# Editing a minibinder against a bacterial four-helix bundle protein

Target, a bacterial four-helix bundle protein: MMDQAPGISRTLSRQLLRSGTSIGANVEEGQASQSRADFVAKYSIACKEARETHYWLRLLSASEIVPTEKLKDLLDEADQLVAILISIVKKCRANNRKGDTKLEA

Starting minibinder, 69 residues: NLSPAEIPKKRMKKMKKLVKEVKKEKEKEKDGEEKEELELVLIAPKALERFFKRLAELMRLFSELDSSQ

Folding the sequences together gives this model.
Amino acid sequence: MMDQAPGISRTLSRQLLRSGTSIGANVEEGQASQSRADFVAKYSIACKEARETHYWLRLLSASEIVPTEKLKDLLDEADQLVAILISIVKKCRANNRKGDTKLEA
Amino acid sequence: NLSPAEIPKKRMKKMKKLVKEVKKEKEKEKDGEEKEELELVLIAPKALERFFKRLAELMRLFSELDSSQ
């Protein structure tokens, strides 16, 4: 059966879909969190998933299964998303360390 | 000439002034950092929406490749 052989494109699309949708799920969970620690934990997972998604996109680009021009915008958006999520996590961690001396209640 | 009661009042005034100055500086610094953090958090959903739009386009391309055989 010629139709049942899994290809590189099928494997990469499954990985992209799983890791890509996980970014959104974790961002939504983080926005619903009731503590700063839980917020940072969820956004850290979202950041990890975004980095993984970016890796799969770079692998897809190198494989040449999809024309590079069709991937350029998606790669750029993924890179921006990774940078935004990294910055959020770094800001939240820095604020936790600084804010503990501020005040009396 | 200072009585014991006067010493605590003088220390209390000095401490209140110092606390007020420290609080003012921390509020200024904290407001700026919180504003930047809030801006990043508000940008993330928009960036995620643009990313998902492009990801959906790619997934449709894969679906077309499967069906076009």
């Amino acid at each position: 059966m010629m139709d049942q052989a899994p290809g590189i494109s099928r494997t990469l699309s499954r990985q992209l879909l799983r890791s890509g949708t996980s970014i959104g799920a974790n961002v939504e969970e983080g926005q619903a969190s009731q503590s700063r620690a839980d917020f940072v934990a969820k956004y850290s997972i979202a950041c990890k998933e975004a980095r993984e998604t970016h890796y799969w996109l770079r692998l897809l680009s190198a494989s040449e299964i999809v024309p590079t021009e069709k991937l350029k915008d998606l790669l750029d958006e993924a890179d921006q998303l990774v940078a935004i999520l990294i910055s959020i996590v770094k800001k939240c961690r820095a604020n936790n360390r600084k804010g503990d001396t501020k005040l009396e209640a | 000439n200072l009585s014991p009661a006067e010493i605590p009042k003088k220390r209390m005034k000095k401490m209140k002034k110092l606390v007020k100055e420290v609080k003012k500086e921390k509020e200024k610094e904290k407001d700026g950092e919180e504003k930047e953090e809030l801006e990043l958090v508000l940008i993330a959903p928009k960036a995620l929406e643009r990313f998902f739009k492009r990801l959906a386009e790619l997934m449709r391309l894969f679906s077309e490749l499967d069906s076009s055989q």

The site was a largely helical surface, combining hydrophobic target residues such as Phe39, Leu60, Leu74 and Leu81 with charged ones such as Arg36, Asp73 and Glu77. The binder's second helix lay along it. All structures and binding effects described here were computed, not measured. Each step edited the baseline, meaning the best design up to that point.

## Step 1: Proline 4 to glycine

The binder's Pro4, in the first helix, had no lasting contact with the target. Replacing it with glycine left predicted affinity about the same, and the edit was dropped. Gly4 made no contact either, suggesting that the position was too remote to matter.

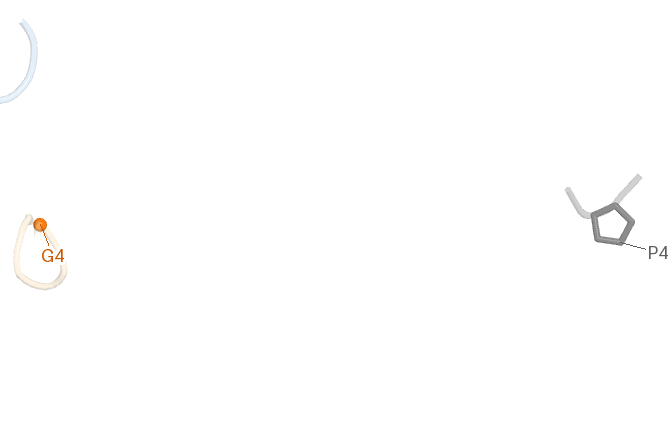
Proline 4 to glycine, with the old side chain gray and the new residue orange; target residues, blue in other close-ups, are too distant to appear. The close-ups each come from a single predicted structure, whose polar contacts are dashed; a bond that most other predictions lack is treated as absent in the text.

## Step 2: Arginine 11 to methionine

Arg11, also in the binder's first helix, lacked a regular partner on the target. With methionine there, the modelled interaction got much stronger, and this design became the baseline.

Met11 rested against the target's Thr21 and Gly24. Glycine leaves a helix surface exposed, which probably suited a flexible, nonpolar side chain better than a charged one. More of the first helix joined in: Ile7 and Pro8 met the target's Leu17, and Lys14 formed a salt bridge with its Glu28. The second helix gave up contacts with the target's Ser87, Ile88 and Asn95.

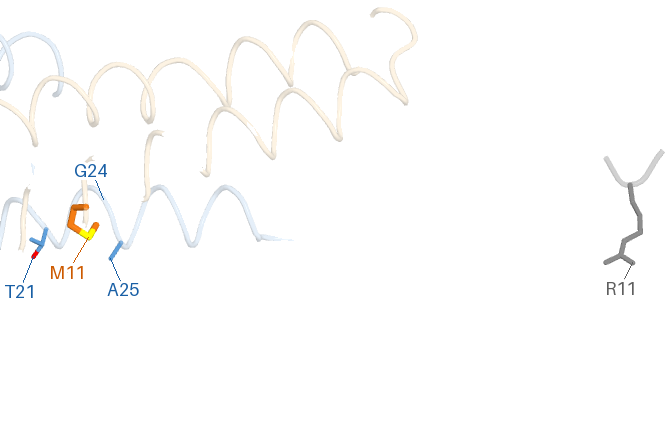
Arginine 11 to methionine, beside the target's Thr21, Gly24 and Ala25.

## Step 3: Arginine 54 to phenylalanine

In the binder's second helix, Arg54 lay against the target's Leu74 and formed a salt bridge with Asp73. Phenylalanine was predicted to diminish binding sharply, so arginine stayed. The variant could not be placed reliably on the target, plausibly because an aromatic ring cannot replace the charge pairing.

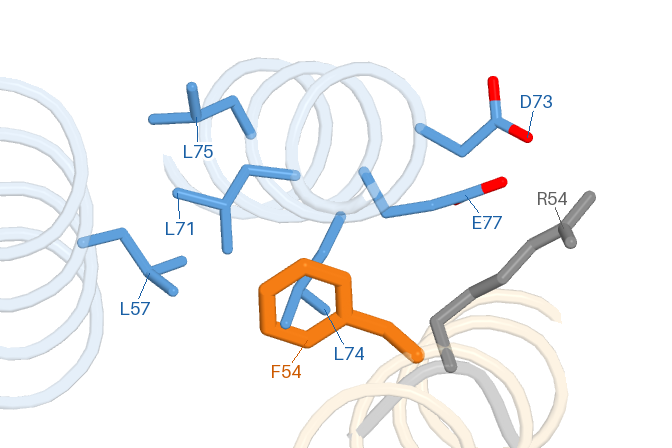
Arginine 54 to phenylalanine, overlaid on the earlier pose near the target's Asp73, Leu74 and Glu77.

## Step 4: Valine 41 to isoleucine

The binder's Val41, in the second helix, touched the target's Gln31 and Phe39. The isoleucine variant ranked level with the baseline and was not kept. Ile41 made a backbone hydrogen bond with Gln31, and its extra carbon apparently added little.

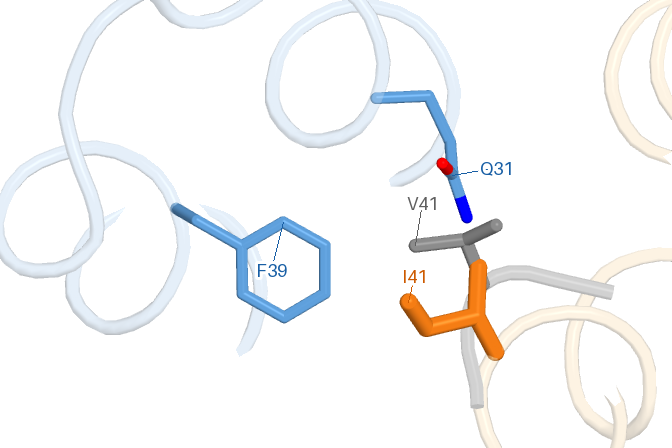
Valine 41 to isoleucine, with the target's Gln31 and Phe39.

## Step 5: Aspartate 66 to serine

Near the end of the binder's second helix, Asp66 formed a salt bridge with the target's Arg10. Predicted affinity hardly moved with serine, and the baseline stood. Ser66 had no persistent contact, so the bridge seemed dispensable, as solvent-exposed ones often are.

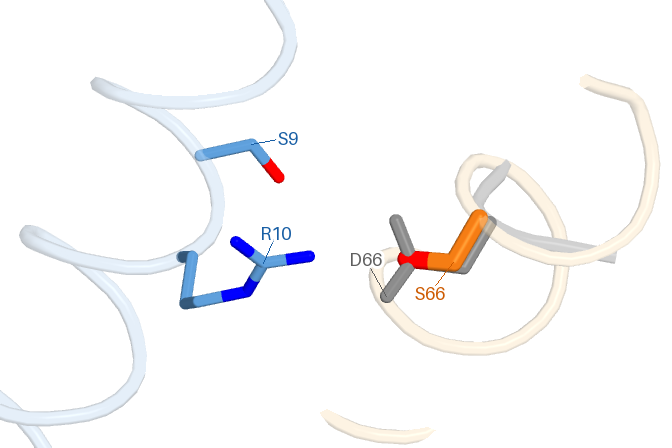
Aspartate 66 to serine, near the target's Ser9 and Arg10.

## Step 6: Alanine 44 to arginine

Ala44, in the binder's second helix, sat against the target's Tyr43. Arginine made a far poorer predicted binder and was rejected. No dependable model of the complex emerged. A long, charged side chain probably could not fit where a methyl group had met an aromatic ring.

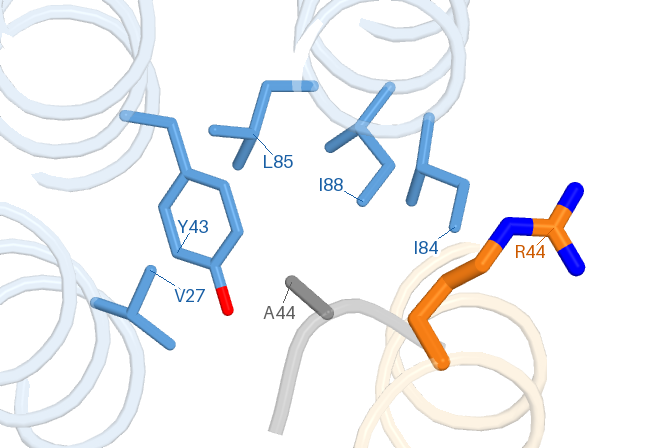
Alanine 44 to arginine, among the target's Val27, Tyr43, Ile84, Leu85 and Ile88.

## Step 7: Valine 41 to isoleucine and phenylalanine 62 to leucine

The binder's Val41 contacted the target's Gln31 and Phe39, while Phe62, late in the same helix, touched the target's Ser9, Ser13, Leu60 and Val66. Together the edits left the modelled interaction essentially unchanged, and neither was adopted. Ile41 retained Phe39, and Leu62 retained Ser13 and Leu60, so a smaller hydrophobic residue appeared adequate in this pairing.

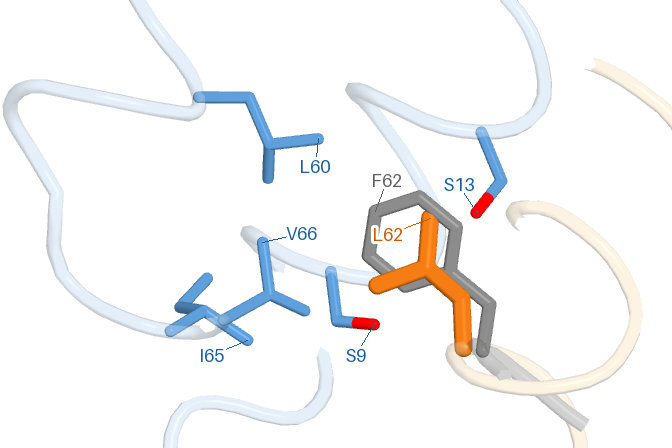
Phenylalanine 62 to leucine, with the target's Ser9, Ser13, Leu60 and Val66.

## Step 8: Aspartate 66 to phenylalanine

The binder's Asp66, still paired with the target's Arg10, was exchanged for phenylalanine. Predicted affinity decreased steeply, and the edit was discarded. The binder's placement became uncertain. Since serine had removed the same salt bridge harmlessly, the ring's bulk or hydrophobicity was the likelier cause.

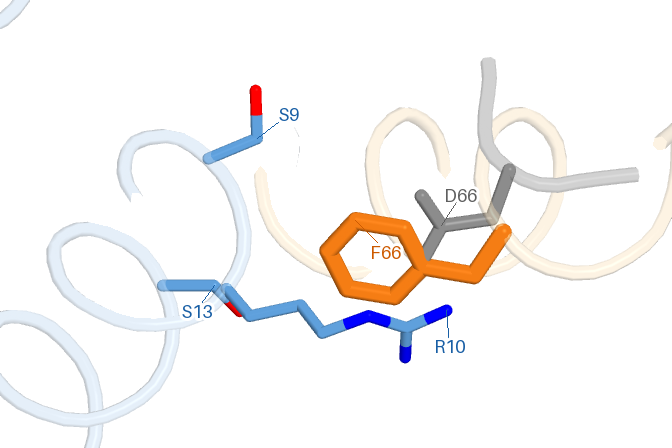
Aspartate 66 to phenylalanine, near the target's Ser9, Arg10 and Ser13.

## Step 9: Leucine 18 to glutamate and aspartate 66 to asparagine

Leu18, in the binder's first helix, leaned on the target's Gln31, and Asp66 paired with the target's Arg10. The double variant ranked much lower and was set aside.

Glu18 found no stable partner, while Asn66 hydrogen-bonded to the target's Ser9. The first helix lost its contacts with the target's Leu17 and Thr21, although the second gained others. The new charge may have loosened the first helix, but this step could not separate the two edits.

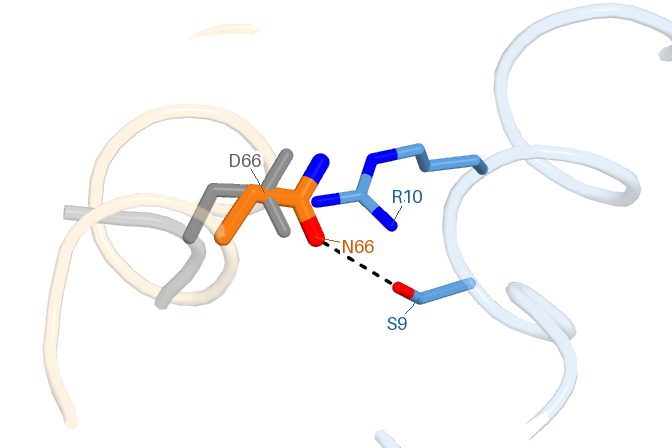
Aspartate 66 to asparagine, beside the target's Ser9 and Arg10.

## Step 10: Valine 41 to isoleucine and alanine 47 to isoleucine

On the binder's second helix, Val41 met the target's Gln31 and Phe39, whereas Ala47 only grazed its Glu77, Leu81 and Ile84. The two isoleucines were predicted to boost binding greatly, and both entered the baseline.

Ile41 stayed against Phe39, and Ile47 settled onto the target's Glu77, Gln80 and Leu81. Among other shifts, the binder's Leu18 reached the target's Val27, and its Arg50 lost a salt bridge to Glu77. Because Ile41 alone had changed little, the gain probably came from filling space at position 47, though cooperation between the edits remained possible.

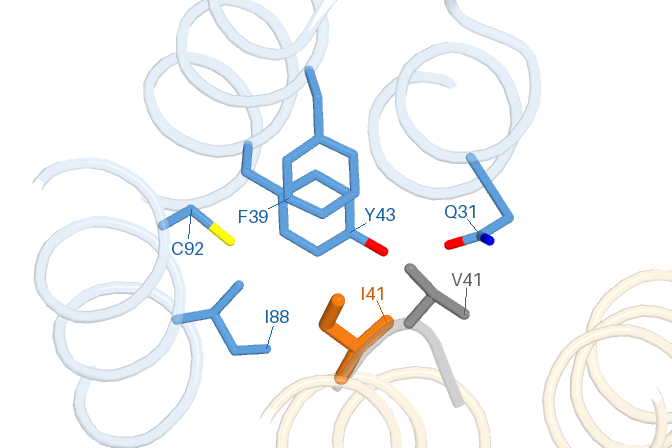
Valine 41 to isoleucine, with the target's Gln31, Phe39, Tyr43 and Ile88.

## Step 11: Aspartate 66 to asparagine

In the new baseline, the binder's Asp66 no longer held a consistent target contact. With asparagine, the modelled interaction got much weaker, so aspartate remained. Asn66 brushed the target's Ser9 and Arg10, and the binder's distant Leu18 lost touch with the target's Val27. These small shifts did not explain so large a drop.

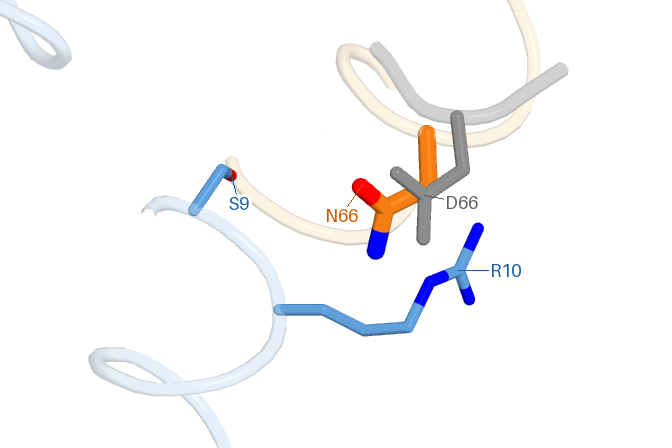
Aspartate 66 to asparagine, with the target's Ser9 and Arg10.

## Step 12: Leucine 18 to glutamate and phenylalanine 62 to leucine

The binder's Leu18 touched the target's Val27 and Gln31, and its Phe62 touched the target's Ser13, Leu60 and Val66. Editing both gave a much poorer predicted binder, which was not kept. No reliable bound arrangement was found. Leu62 had been tolerated in step 7, making a charge beside Val27 the more likely, but unproven, cause.

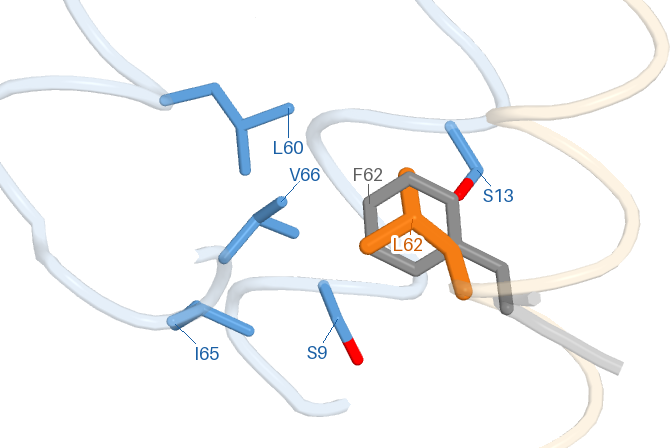
Phenylalanine 62 to leucine, near the target's Ser13, Leu60 and Val66.

## Step 13: Phenylalanine 62 to histidine

Here the binder's Phe62, lying against the target's Ser13, Leu60 and Val66, was edited alone. Histidine was predicted to diminish binding severely, and phenylalanine stayed. The complex could not be modelled with confidence. A polar ring was presumably a poor match for the leucine and valine of this patch.

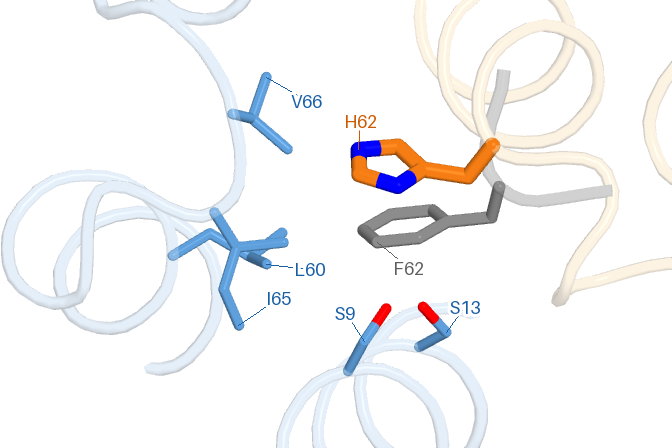
Phenylalanine 62 to histidine, beside the target's Ser13, Leu60 and Val66.

## Step 14: Glutamate 34 to leucine and isoleucine 47 to lysine

Glu34, early in the binder's second helix, had no sustained contact, while Ile47 met the target's Glu77, Gln80 and Leu81. The variant ranked about even with the baseline, which was retained.

Leu34 merely skimmed the target's Asn95. Lys47 lay against Gln80 and Leu81 and hydrogen-bonded to Gln80, so its long hydrocarbon stem may have stood in for isoleucine.

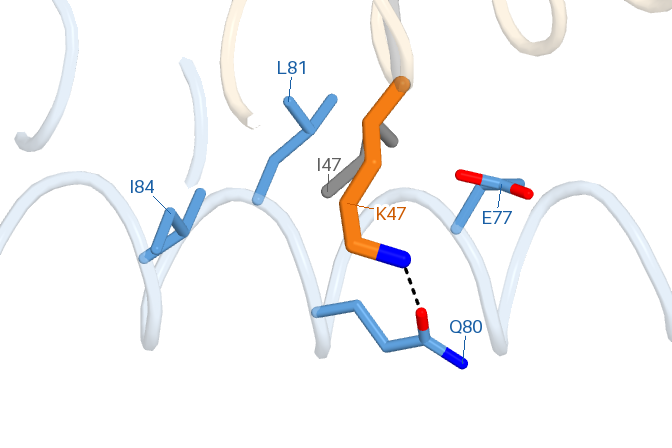
Isoleucine 47 to lysine, among the target's Glu77, Gln80, Leu81 and Ile84.

## Step 15: Phenylalanine 62 to leucine and aspartate 66 to asparagine

The binder's Phe62 covered the target's Ser13, Leu60 and Val66, and its Asp66 had no regular partner. With both replaced, predicted affinity decreased greatly, and neither edit was carried forward. The variant had no well-defined position on the target. Asn66 alone had caused a large drop in step 11 and could account for this one.

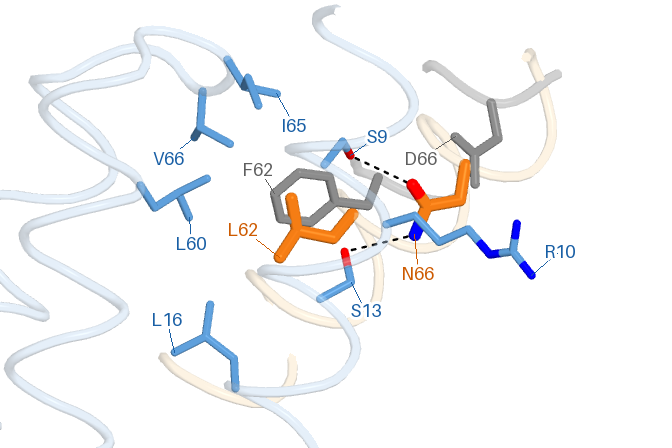
Phenylalanine 62 to leucine and aspartate 66 to asparagine, near the target's Ser9, Arg10, Ser13, Leu60 and Val66.

## Step 16: Glutamate 25 to methionine

Glu25, in the binder's first helix, hydrogen-bonded to the target's Gln31. Methionine made little difference to predicted affinity and was not adopted. Met25 scarcely reached Gln31, suggesting that the hydrogen bond contributed little.

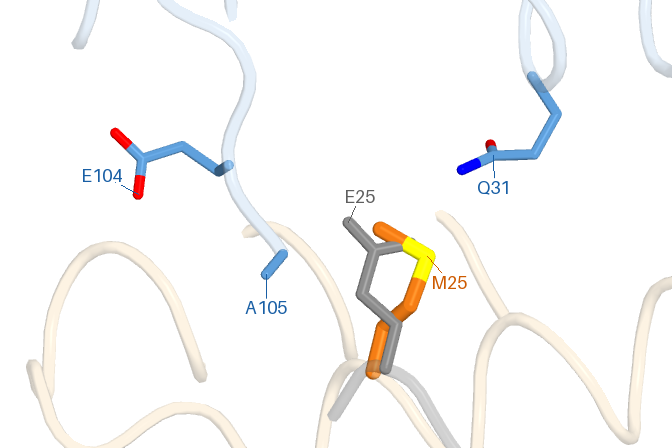
Glutamate 25 to methionine, with the target's Gln31, Glu104 and Ala105.

## The resulting design

The best design came from step 10 and ranked far higher than the start. It carried arginine 11 to methionine, valine 41 to isoleucine and alanine 47 to isoleucine.

Final sequence: NLSPAEIPKKMMKKMKKLVKEVKKEKEKEKDGEEKEELELILIAPKILERFFKRLAELMRLFSELDSSQ

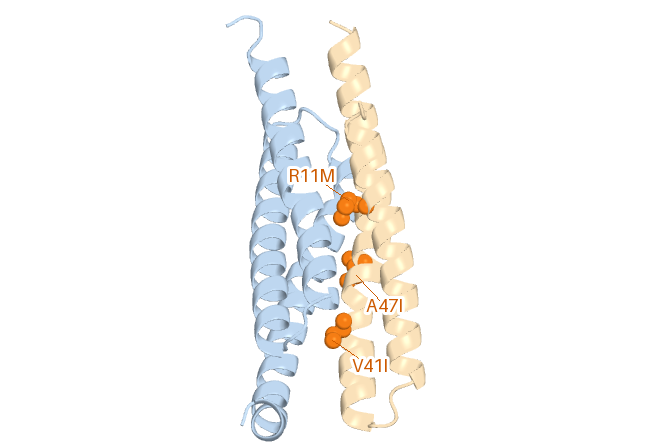
The final complex, with the target pale blue, the binder pale orange and the side chains that differ from the start as orange spheres.

## What this target wants from a binder

The predictions favored a hydrophobic stripe along the binder's second helix, including Leu40, Leu48, Phe51, Phe52, Leu58 and Met59, none of which was edited. Salt bridges flanked it, from Glu37 to the target's Arg36 and from Arg54 to its Asp73 and Glu77.

Among the binder positions tested, they favored methionine at 11, facing the target's Thr21 and Gly24, and probably a side chain at 47 long enough to reach its Gln80 and Leu81. They also favored keeping a small residue at 44, arginine at 54 and a hydrophobic residue at 62, most safely phenylalanine. Valine or isoleucine served at 41.

The predictions argued against arginine at 44, phenylalanine at 54, histidine at 62, and phenylalanine or asparagine at 66, although serine was tolerated there. Glutamate at 18 also looked unfavorable, but was never tested alone.